# Redesigning a minibinder against single-stranded DNA-binding protein

The target is single-stranded DNA-binding protein, which coats and protects exposed DNA strands. The site of interest consists mostly of beta strands and their connecting loops, along with part of a helix.

Target sequence: MNKCTQIGRLTKDPETRILAGDNSVTKFTLAVQRRGKKDVADFIPCVAFGKTGEIISAHCKKGAKIGVNGHLQSGSYKAQDGTMKYTLDLIVDEFEFCDSIQR

Starting binder, 91 residues: GLEVDVDFDEPSSFELKSVKEDRNIKAYLEYEEDEDRYLLTFLLLEGSKDNPNLLEKMGFEAKSKKDFDKVLDEGFEEFKELVKEYIEENQ

Modelled complex:
Amino acid sequence: MNKCTQIGRLTKDPETRILAGDNSVTKFTLAVQRRGKKDVADFIPCVAFGKTGEIISAHCKKGAKIGVNGHLQSGSYKAQDGTMKYTLDLIVDEFEFCDSIQR
Amino acid sequence: GLEVDVDFDEPSSFELKSVKEDRNIKAYLEYEEDEDRYLLTFLLLEGSKDNPNLLEKMGFEAKSKKDFDKVLDEGFEEFKELVKEYIEENQ
């Protein structure tokens, strides 16, 4: 079972890129307050594909509070020197706005 | 079985179609430029554009624009092998 839920604030505006003209990827990072530590946040990298990400990007800016449900997905990339770099992202399945809708 | 529908005359994107199942699987290339480096990510996505499912992901770093084409070509060959393995495992 791979399920992850996070509520937090965007650390900067989301970034959306178009994939070959028929899909998109949206990336953002959530600052999630660490339990029991008032001034400490955990930074959760999030990726949303398609319309889900486009809606987040259209309605959220730095500091916006959202809740996301999805799953964690490990990944890797090969650095140019041949070493492997490992990543972990929250793949967003659904979301909820937690602030008032901005106009 | 899955079949590959690849457009080699266009930007790196191609489509997998299941012969036995109505699955909408497509491959995409994403790249990001960050200062003096490029991160190329090959993605295998399934489903509708509303919320597609990420099946596989493979990334490659190029430290300069000069190296971009070489890293792209080599990365694409590695990604094609990953897609072939995915097809064999999902027949």
């Amino acid at each position: 079972m791979n399920k992850c839920t996070q509520i937090g604030r965007l650390t900067k505006d989301p970034e959306t890129r178009i994939l070959a003209g028929d899909n998109s990827v949206t990336k953002f990072t959530l600052a999630v307050q660490r339990r029991g530590k008032k001034d400490v946040a955990d930074f959760i990298p999030c990726v949303a594909f398609g319309k889900t990400g486009e809606i987040i990007s259209a309605h959220c800016k730095k500091g916006a509070k959202i809740g996301v449900n999805g799953h964690l997905q490990s990944g890797s990339y090969k650095a140019q020197d041949g070493t492997m770099k490992y990543t972990l992202d929250l793949i967003v399945d659904e979301f909820e706005f937690c602030d008032s809708i901005q106009r | 079985g899955l079949e590959v529908d690849v457009d080699f005359d266009e930007p790196s994107s191609f489509e997998l179609k299941s012969v036995k199942e109505d699955r909408n699987i497509k491959a995409y290339l994403e790249y990001e430029e960050d200062e003096d480096r490029y991160l190329l990510t090959f993605l295998l996505l399934e489903g509708s554009k509303d919320n597609p499912n990420l099946l596989e992901k493979m990334g490659f770093e190029a430290k300069s624009k000069k190296d971009f084409d070489k890293v792209l070509d080599e990365g694409f060959e590695e990604f094609k092998e990953l897609v072939k393995e995915y097809i064999e495992e999902n027949q």

The structures here are predictions, and every statement about binding is inferred from them, not measured. Each candidate adds mutations to the current lead, initially the starting binder, and is compared with it. Mutations are always in the binder, and target residues are identified as such.

## Leu39 to Met and Glu61 to His

What happens when these residues in strands 3 and 4 change? The candidate ranks lower. Met39 still rests against target Tyr77, as leucine does. His61 keeps the backbone pairing with target Lys78 but loses glutamate's packing on target Ala79 and its hydrogen bond to the backbone of target Gln80. The looser hold on this stretch is a plausible cause.

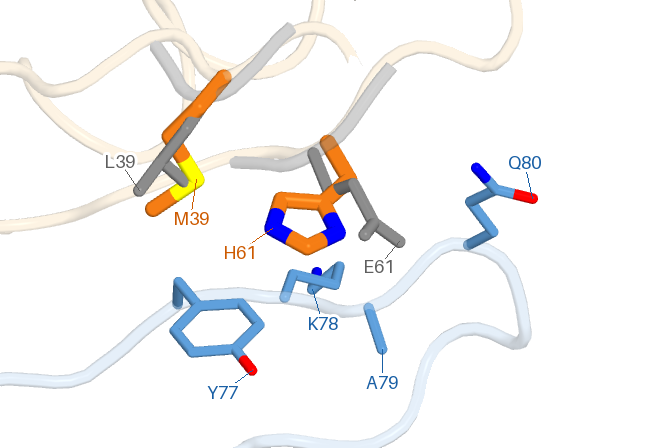
Glu61 to His and Leu39 to Met beside target Tyr77, Lys78, Ala79 and Gln80, with old side chains gray, new ones orange and target residues blue. Each close-up shows one of several predicted models, with close polar atoms joined by dashes; only those that persist from model to model count as bonds in the text.

## Leu45 to Phe and Glu78 to Ser

How do a larger residue in strand 3 and a smaller one in the helix fare? Computed binding goes down. In the lead, Leu45 packs against target Phe49, and binder Glu78 forms a salt bridge with target Lys78. Serine cannot supply that charge, but the candidate has no reliable placement on the target, so the cause stays uncertain.

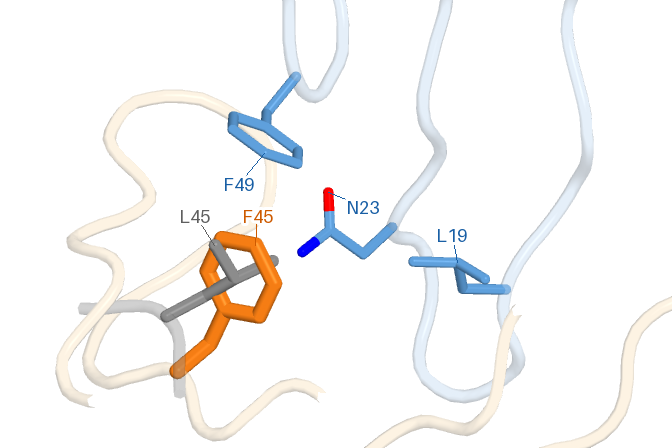
Leu45 to Phe, shown with target Leu19, Asn23 and Phe49.

## Lys49 to Pro and Gly59 to Pro

What do prolines do in a loop and in strand 4? They are predicted to diminish binding. Pro49 still touches target Asp22 but loses lysine's hydrogen bond to its backbone. Pro59 meets target Tyr77 and gives up glycine's backbone pairing with target Lys78. Proline has no amide hydrogen to donate, which likely makes it a poor fit for this strand pairing.

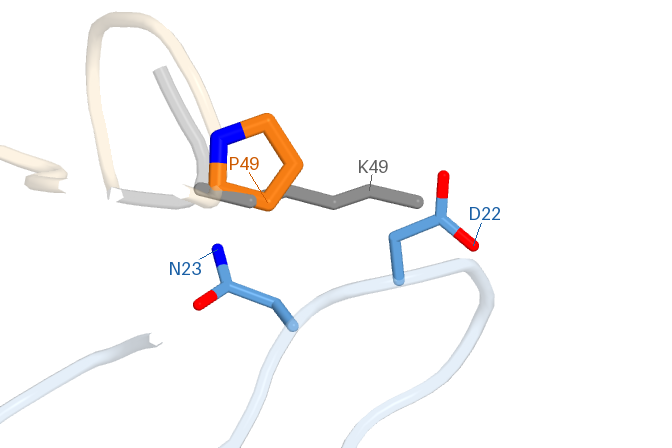
Lys49 to Pro near target Asp22 and Asn23.

## Leu39 to Tyr and Leu45 to Phe

What if both of these strand 3 leucines become aromatic? The change is computed to be unfavorable. The leucines lie against target Tyr77 and Phe49, respectively, whereas the new complex is too uncertain to read. Both candidates containing Phe45 share this problem, which casts suspicion on it without isolating it.

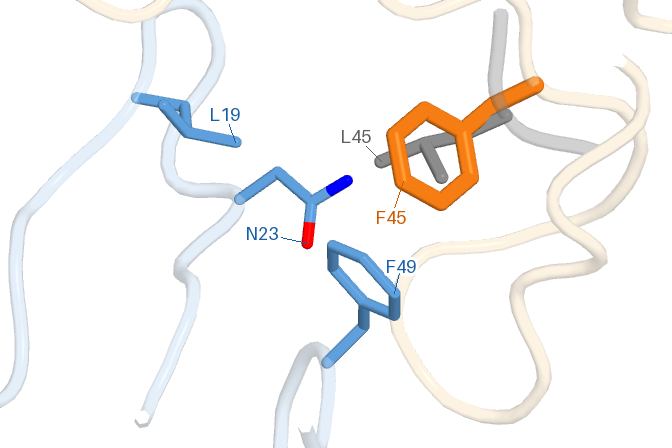
Leu45 to Phe alongside target Leu19, Asn23 and Phe49.

## Ser13 to Leu and Glu30 to Ala

How does the binder respond to nonpolar residues here in strands 1 and 2? The pair is expected to reduce affinity. Ser13 only grazes target Ala20, and Leu13 finds no lasting partner. Glu30 packs on target Arg17, Leu19 and Val25 and forms a salt bridge with target Lys27, while alanine merely brushes target Leu19. Losing glutamate's reach and charge is the likelier explanation.

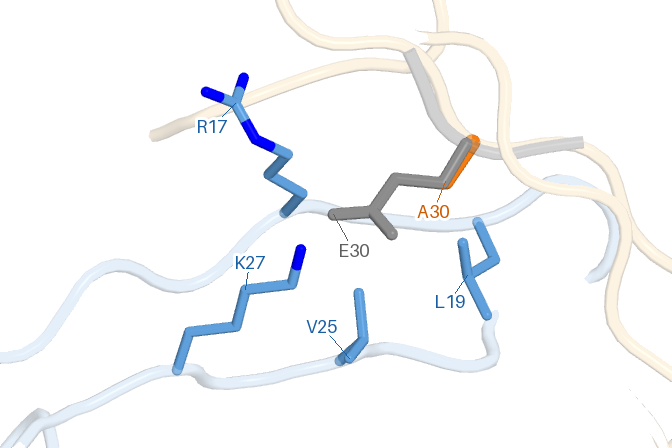
Glu30 to Ala facing target Arg17, Leu19, Val25 and Lys27.

## Leu45 to Lys and Asn51 to Asp

What follows from adding charges to strand 3 and the next loop? Computed binding goes down sharply, and no dependable complex emerges. Lysine brings a charge to where leucine meets the nonpolar ring of target Phe49. Aspartate's side chain cannot donate a hydrogen bond, as Asn51 may do in its contact with the backbone of target Asp93. Either could be costly.

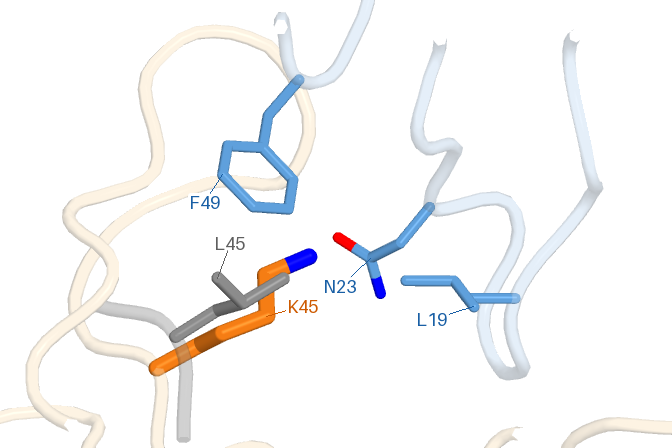
Leu45 to Lys with target Leu19, Asn23 and Phe49.

## Tyr28 to Val and Leu43 to Met

How much do these side chains in strands 2 and 3 matter? The ranking hardly moves. Val28 keeps tyrosine's contact with target Leu19 but loses those with target Asp22 and Asn23. Met43 holds target Phe49 and releases target Leu19. Binder Lys26 also loses its salt bridge to target Asp22, so that acid appears dispensable as a partner, though new packing elsewhere may compensate.

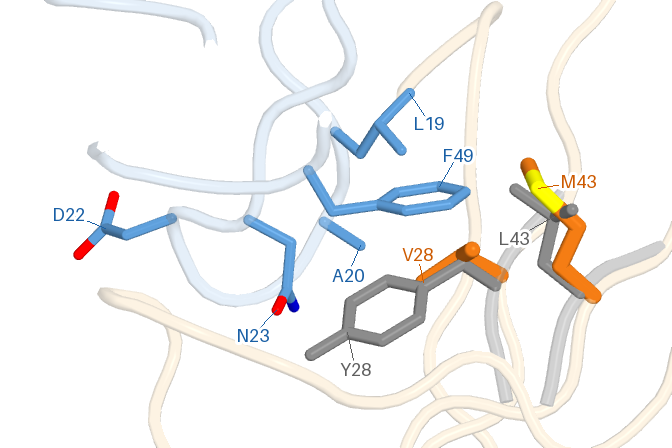
Tyr28 to Val and Leu43 to Met among target Leu19, Ala20, Asp22, Asn23 and Phe49.

## Ala62 to Gly and Asp67 to Thr

What comes of changing strand 4 and the helix together? Predicted affinity stays about level. Position 62 only skims target Gln80 with either residue. Thr67 loses aspartate's hydrogen bond and packing with that glutamine, suggesting that the helix's contact here contributes little. A new salt bridge from binder Lys49 to target Asp22 could also offset the loss.

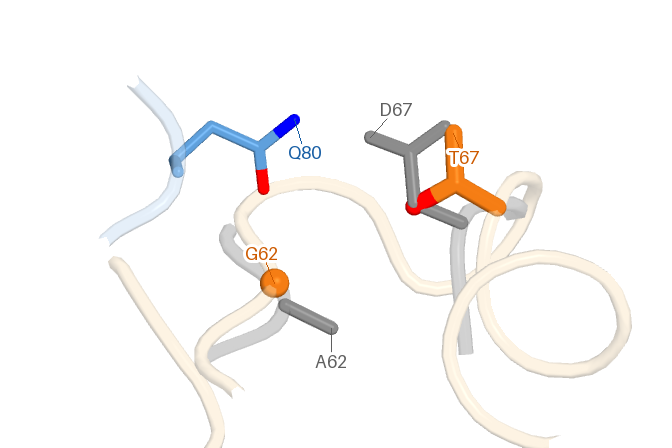
Asp67 to Thr and Ala62 to Gly near target Gln80.

## Phe60 to Met and Ala62 to Val

What about exchanging nonpolar residues along strand 4? Computed binding is essentially unchanged. Met60 lies against target Lys78 as phenylalanine does, and Val62 remains at the fringe of target Gln80. A flexible hydrophobic chain seems an adequate partner for lysine's hydrocarbon stem.

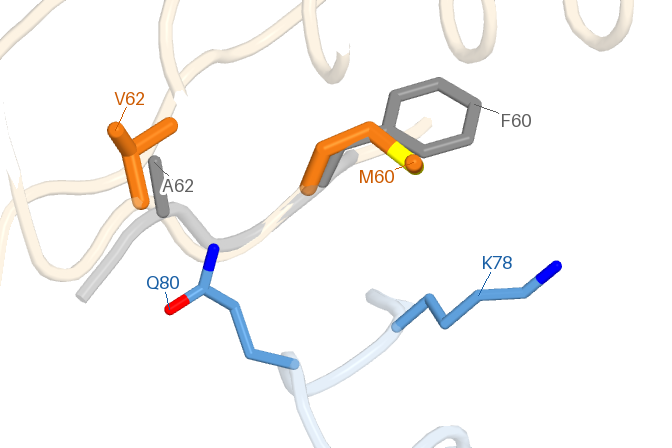
Phe60 to Met and Ala62 to Val beside target Lys78 and Gln80.

## Ser13 to Arg and Glu61 to Asn

How do these polar replacements in strands 1 and 4 compare with the lead? They rank lower. Arg13 makes fuller contact with target Ala20 than serine does. Asn61 keeps its contacts with target Tyr77, Lys78 and Ala79, but the hydrogen bond to the backbone of target Gln80 disappears, as do those from binder Lys63 and Asp67 to that residue. Like histidine, asparagine may lack the reach or charge that glutamate supplies.

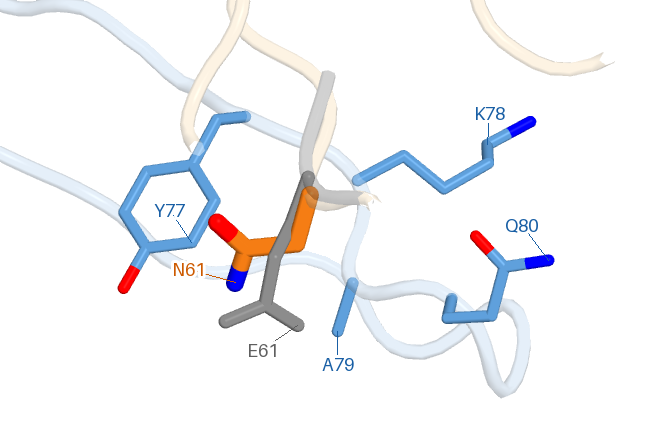
Glu61 to Asn along target Tyr77, Lys78, Ala79 and Gln80.

## Glu30 to Lys and Phe60 to Tyr

What does a charge reversal in strand 2 do alongside a new hydroxyl in strand 4? The combination is predicted to diminish binding, and the model cannot settle on a placement. Lys30 would replace the salt bridge to target Lys27 with a like charge, close to target Arg17 too. Repulsion is plausible, but Tyr60, replacing the ring against target Lys78, may share the blame.

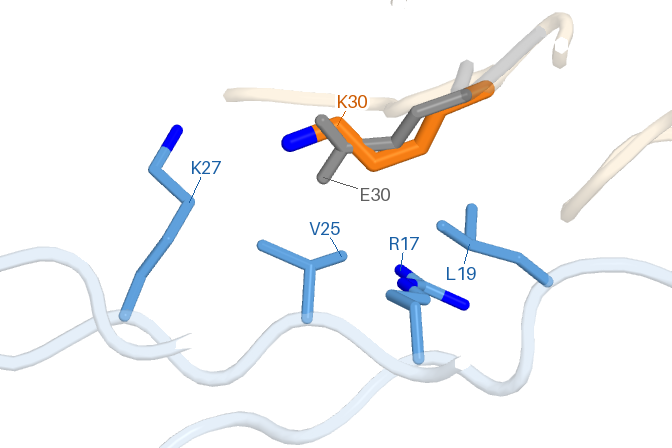
Glu30 to Lys with target Arg17, Leu19, Val25 and Lys27.

## Leu39 to Ser and Ser64 to His

What is the effect of shrinking a strand 3 residue and enlarging a loop residue? It is computed to be unfavorable. Ser39 no longer reaches target Tyr77, and His64, like serine, scarcely meets target Gln80. Binder Glu61 also loses its hydrogen bond to that glutamine's backbone. Removing leucine's nonpolar surface from the tyrosine ring probably contributes.

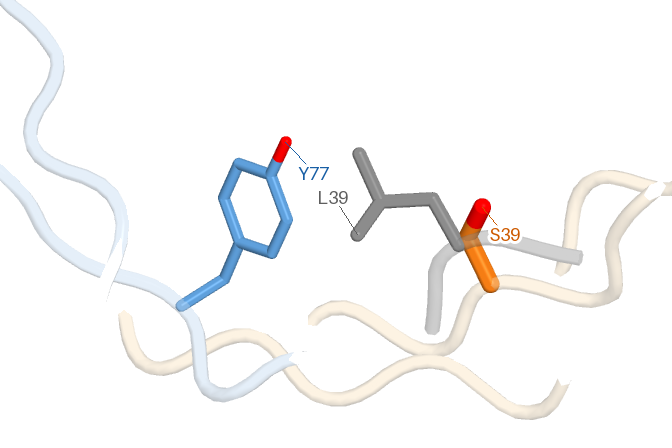
Leu39 to Ser opposite target Tyr77.

## Glu15 to Ser and Lys26 to Asp

What happens when strand 1 loses an acid and strand 2 gains one? The pair is expected to enhance affinity, and this candidate becomes the current lead. Glu15 has no persistent partner, and Ser15 just grazes target Ala20. Asp26 trades lysine's salt bridge with target Asp22 for packing on target Leu19 and a hydrogen bond to target Asn23.

Nearby, binder Tyr28 gains contact with target Arg17 and Val25, and binder Arg37 hydrogen-bonds to target Tyr77. The short acid may let the sheet settle more snugly, although neither mutation is tested alone.

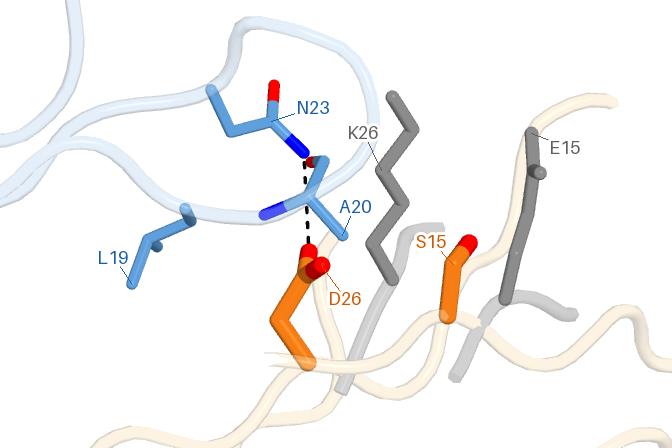
Lys26 to Asp and Glu15 to Ser near target Leu19, Ala20 and Asn23, with the old binder laid onto the new pose.

## Leu45 to His and Lys57 to Asn

How does the lead respond to these changes in strands 3 and 4? Computed binding goes up substantially, and both mutations carry forward into a new lead. Leu45 lies against target Asn23 and Phe49, whereas His45 packs on target Leu19 and Asn23 and hydrogen-bonds to the latter. Asn57 abandons lysine's salt bridge with target Asp89 and only brushes target Gln73.

Binder Asp26 also gains a hydrogen bond to the backbone of target Ala20. Histidine offers a compact ring with polar nitrogens, which may suit this spot better than the phenylalanine or lysine tried on the earlier lead. Its contribution cannot be separated from that of Asn57.

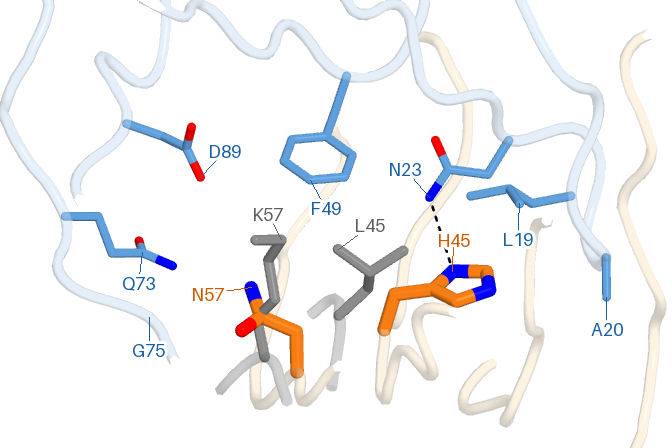
Leu45 to His and Lys57 to Asn among target Leu19, Ala20, Asn23, Phe49, Gln73, Gly75 and Asp89.

## Lys49 to Leu and Phe60 to Glu

What if a loop loses a charge while strand 4 gains one? The candidate ranks far lower, and the binder shifts on the target. Leu49 touches target Asn23 and Phe49 in place of lysine's packing and backbone hydrogen bonds with target Asp22 and Lys51. Glu60 still lies against target Lys78 but forms no salt bridge. Losing the loop's anchorage may drive the shift.

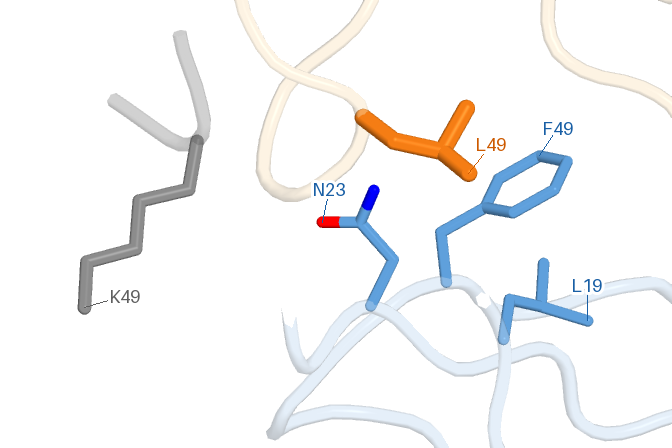
Lys49 to Leu near target Leu19, Asn23 and Phe49, with the old binder laid onto the new pose.

## Gly47 to Pro and Gly59 to Arg

How does replacing glycines in a loop and in strand 4 turn out? It is expected to reduce affinity greatly. Pro47 loses glycine's faint contact with target Gly21 and Asn23. Arg59 keeps the backbone pairing with target Ser76 and Lys78, and adds packing on target Tyr77, a hydrogen bond to target Thr87 and a salt bridge to target Asp89.

However, its charge sits close to target Lys27, and binder Lys49 lets go of target Asp22. Repulsion or a stiffened loop may outweigh the added contacts.

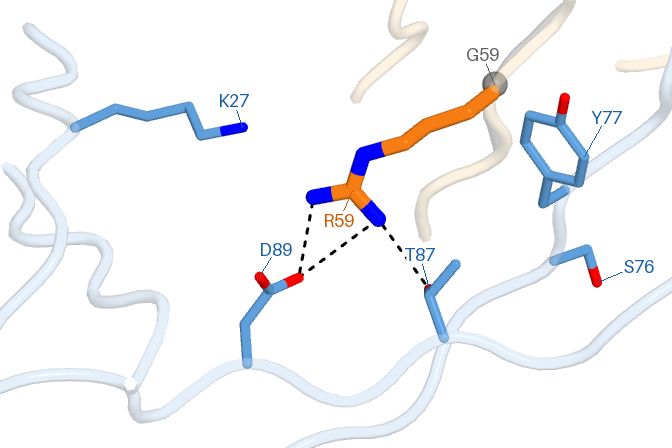
Gly59 to Arg among target Lys27, Ser76, Tyr77, Thr87 and Asp89.

## Phe60 to Tyr and Lys63 to Leu

What results from changing strand 4 and the loop after it? Predicted binding drops steeply. Tyr60 still packs on target Lys78, and Leu63 preserves lysine's packing and backbone hydrogen bond with target Gln80. With these interactions intact, the contacts do not explain the decline.

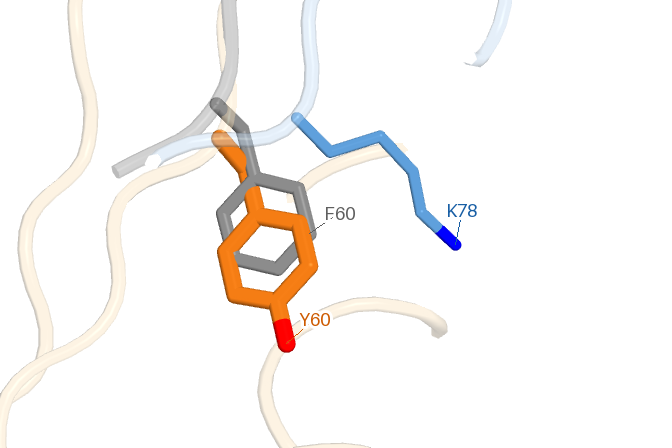
Phe60 to Tyr beside target Lys78.

## The resulting design

The best design carries Glu15 to Ser, Lys26 to Asp, Leu45 to His and Lys57 to Asn. It ranks far higher than the starting binder, and its interface is predicted with confidence.

Final sequence: GLEVDVDFDEPSSFSLKSVKEDRNIDAYLEYEEDEDRYLLTFLLHEGSKDNPNLLENMGFEAKSKKDFDKVLDEGFEEFKELVKEYIEENQ

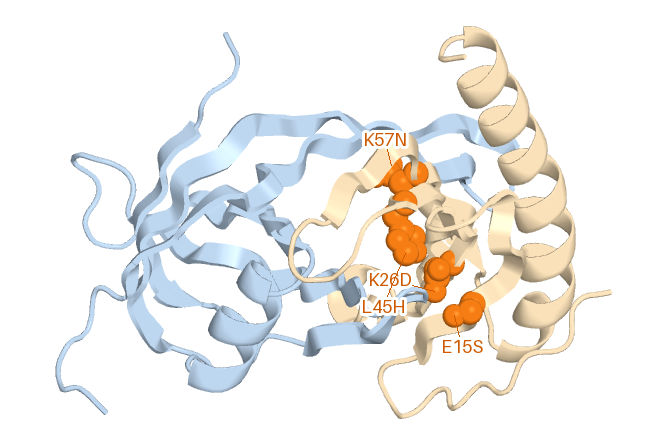
The whole final complex, with the target pale blue, the binder pale orange and side chains that differ from the start as orange spheres.

## What this target wants from a binder

Around target Leu19, Ala20 and Asn23, the predictions favor compact side chains that both pack and hydrogen-bond, as binder Asp26 and His45 do. They also favor an acid at binder position 30, facing target Lys27, and retaining binder Lys49 in the loop that meets target Asp22 and Lys51.

Along target Ser76 to Gln80, the preferred binder pairs backbone to backbone through Gly59 and Glu61. It places phenylalanine or methionine at position 60 against target Lys78, and leucine at 39 against target Tyr77. Binder Pro52 and Leu54 provide nonpolar cover for target Phe49.

The predictions argue against proline in the paired strand, positive charges near target Lys27, and phenylalanine or lysine at binder position 45, while the original salt bridges to target Asp22 and Asp89 appear expendable. Because every candidate changes a pair of residues, these preferences remain inferences.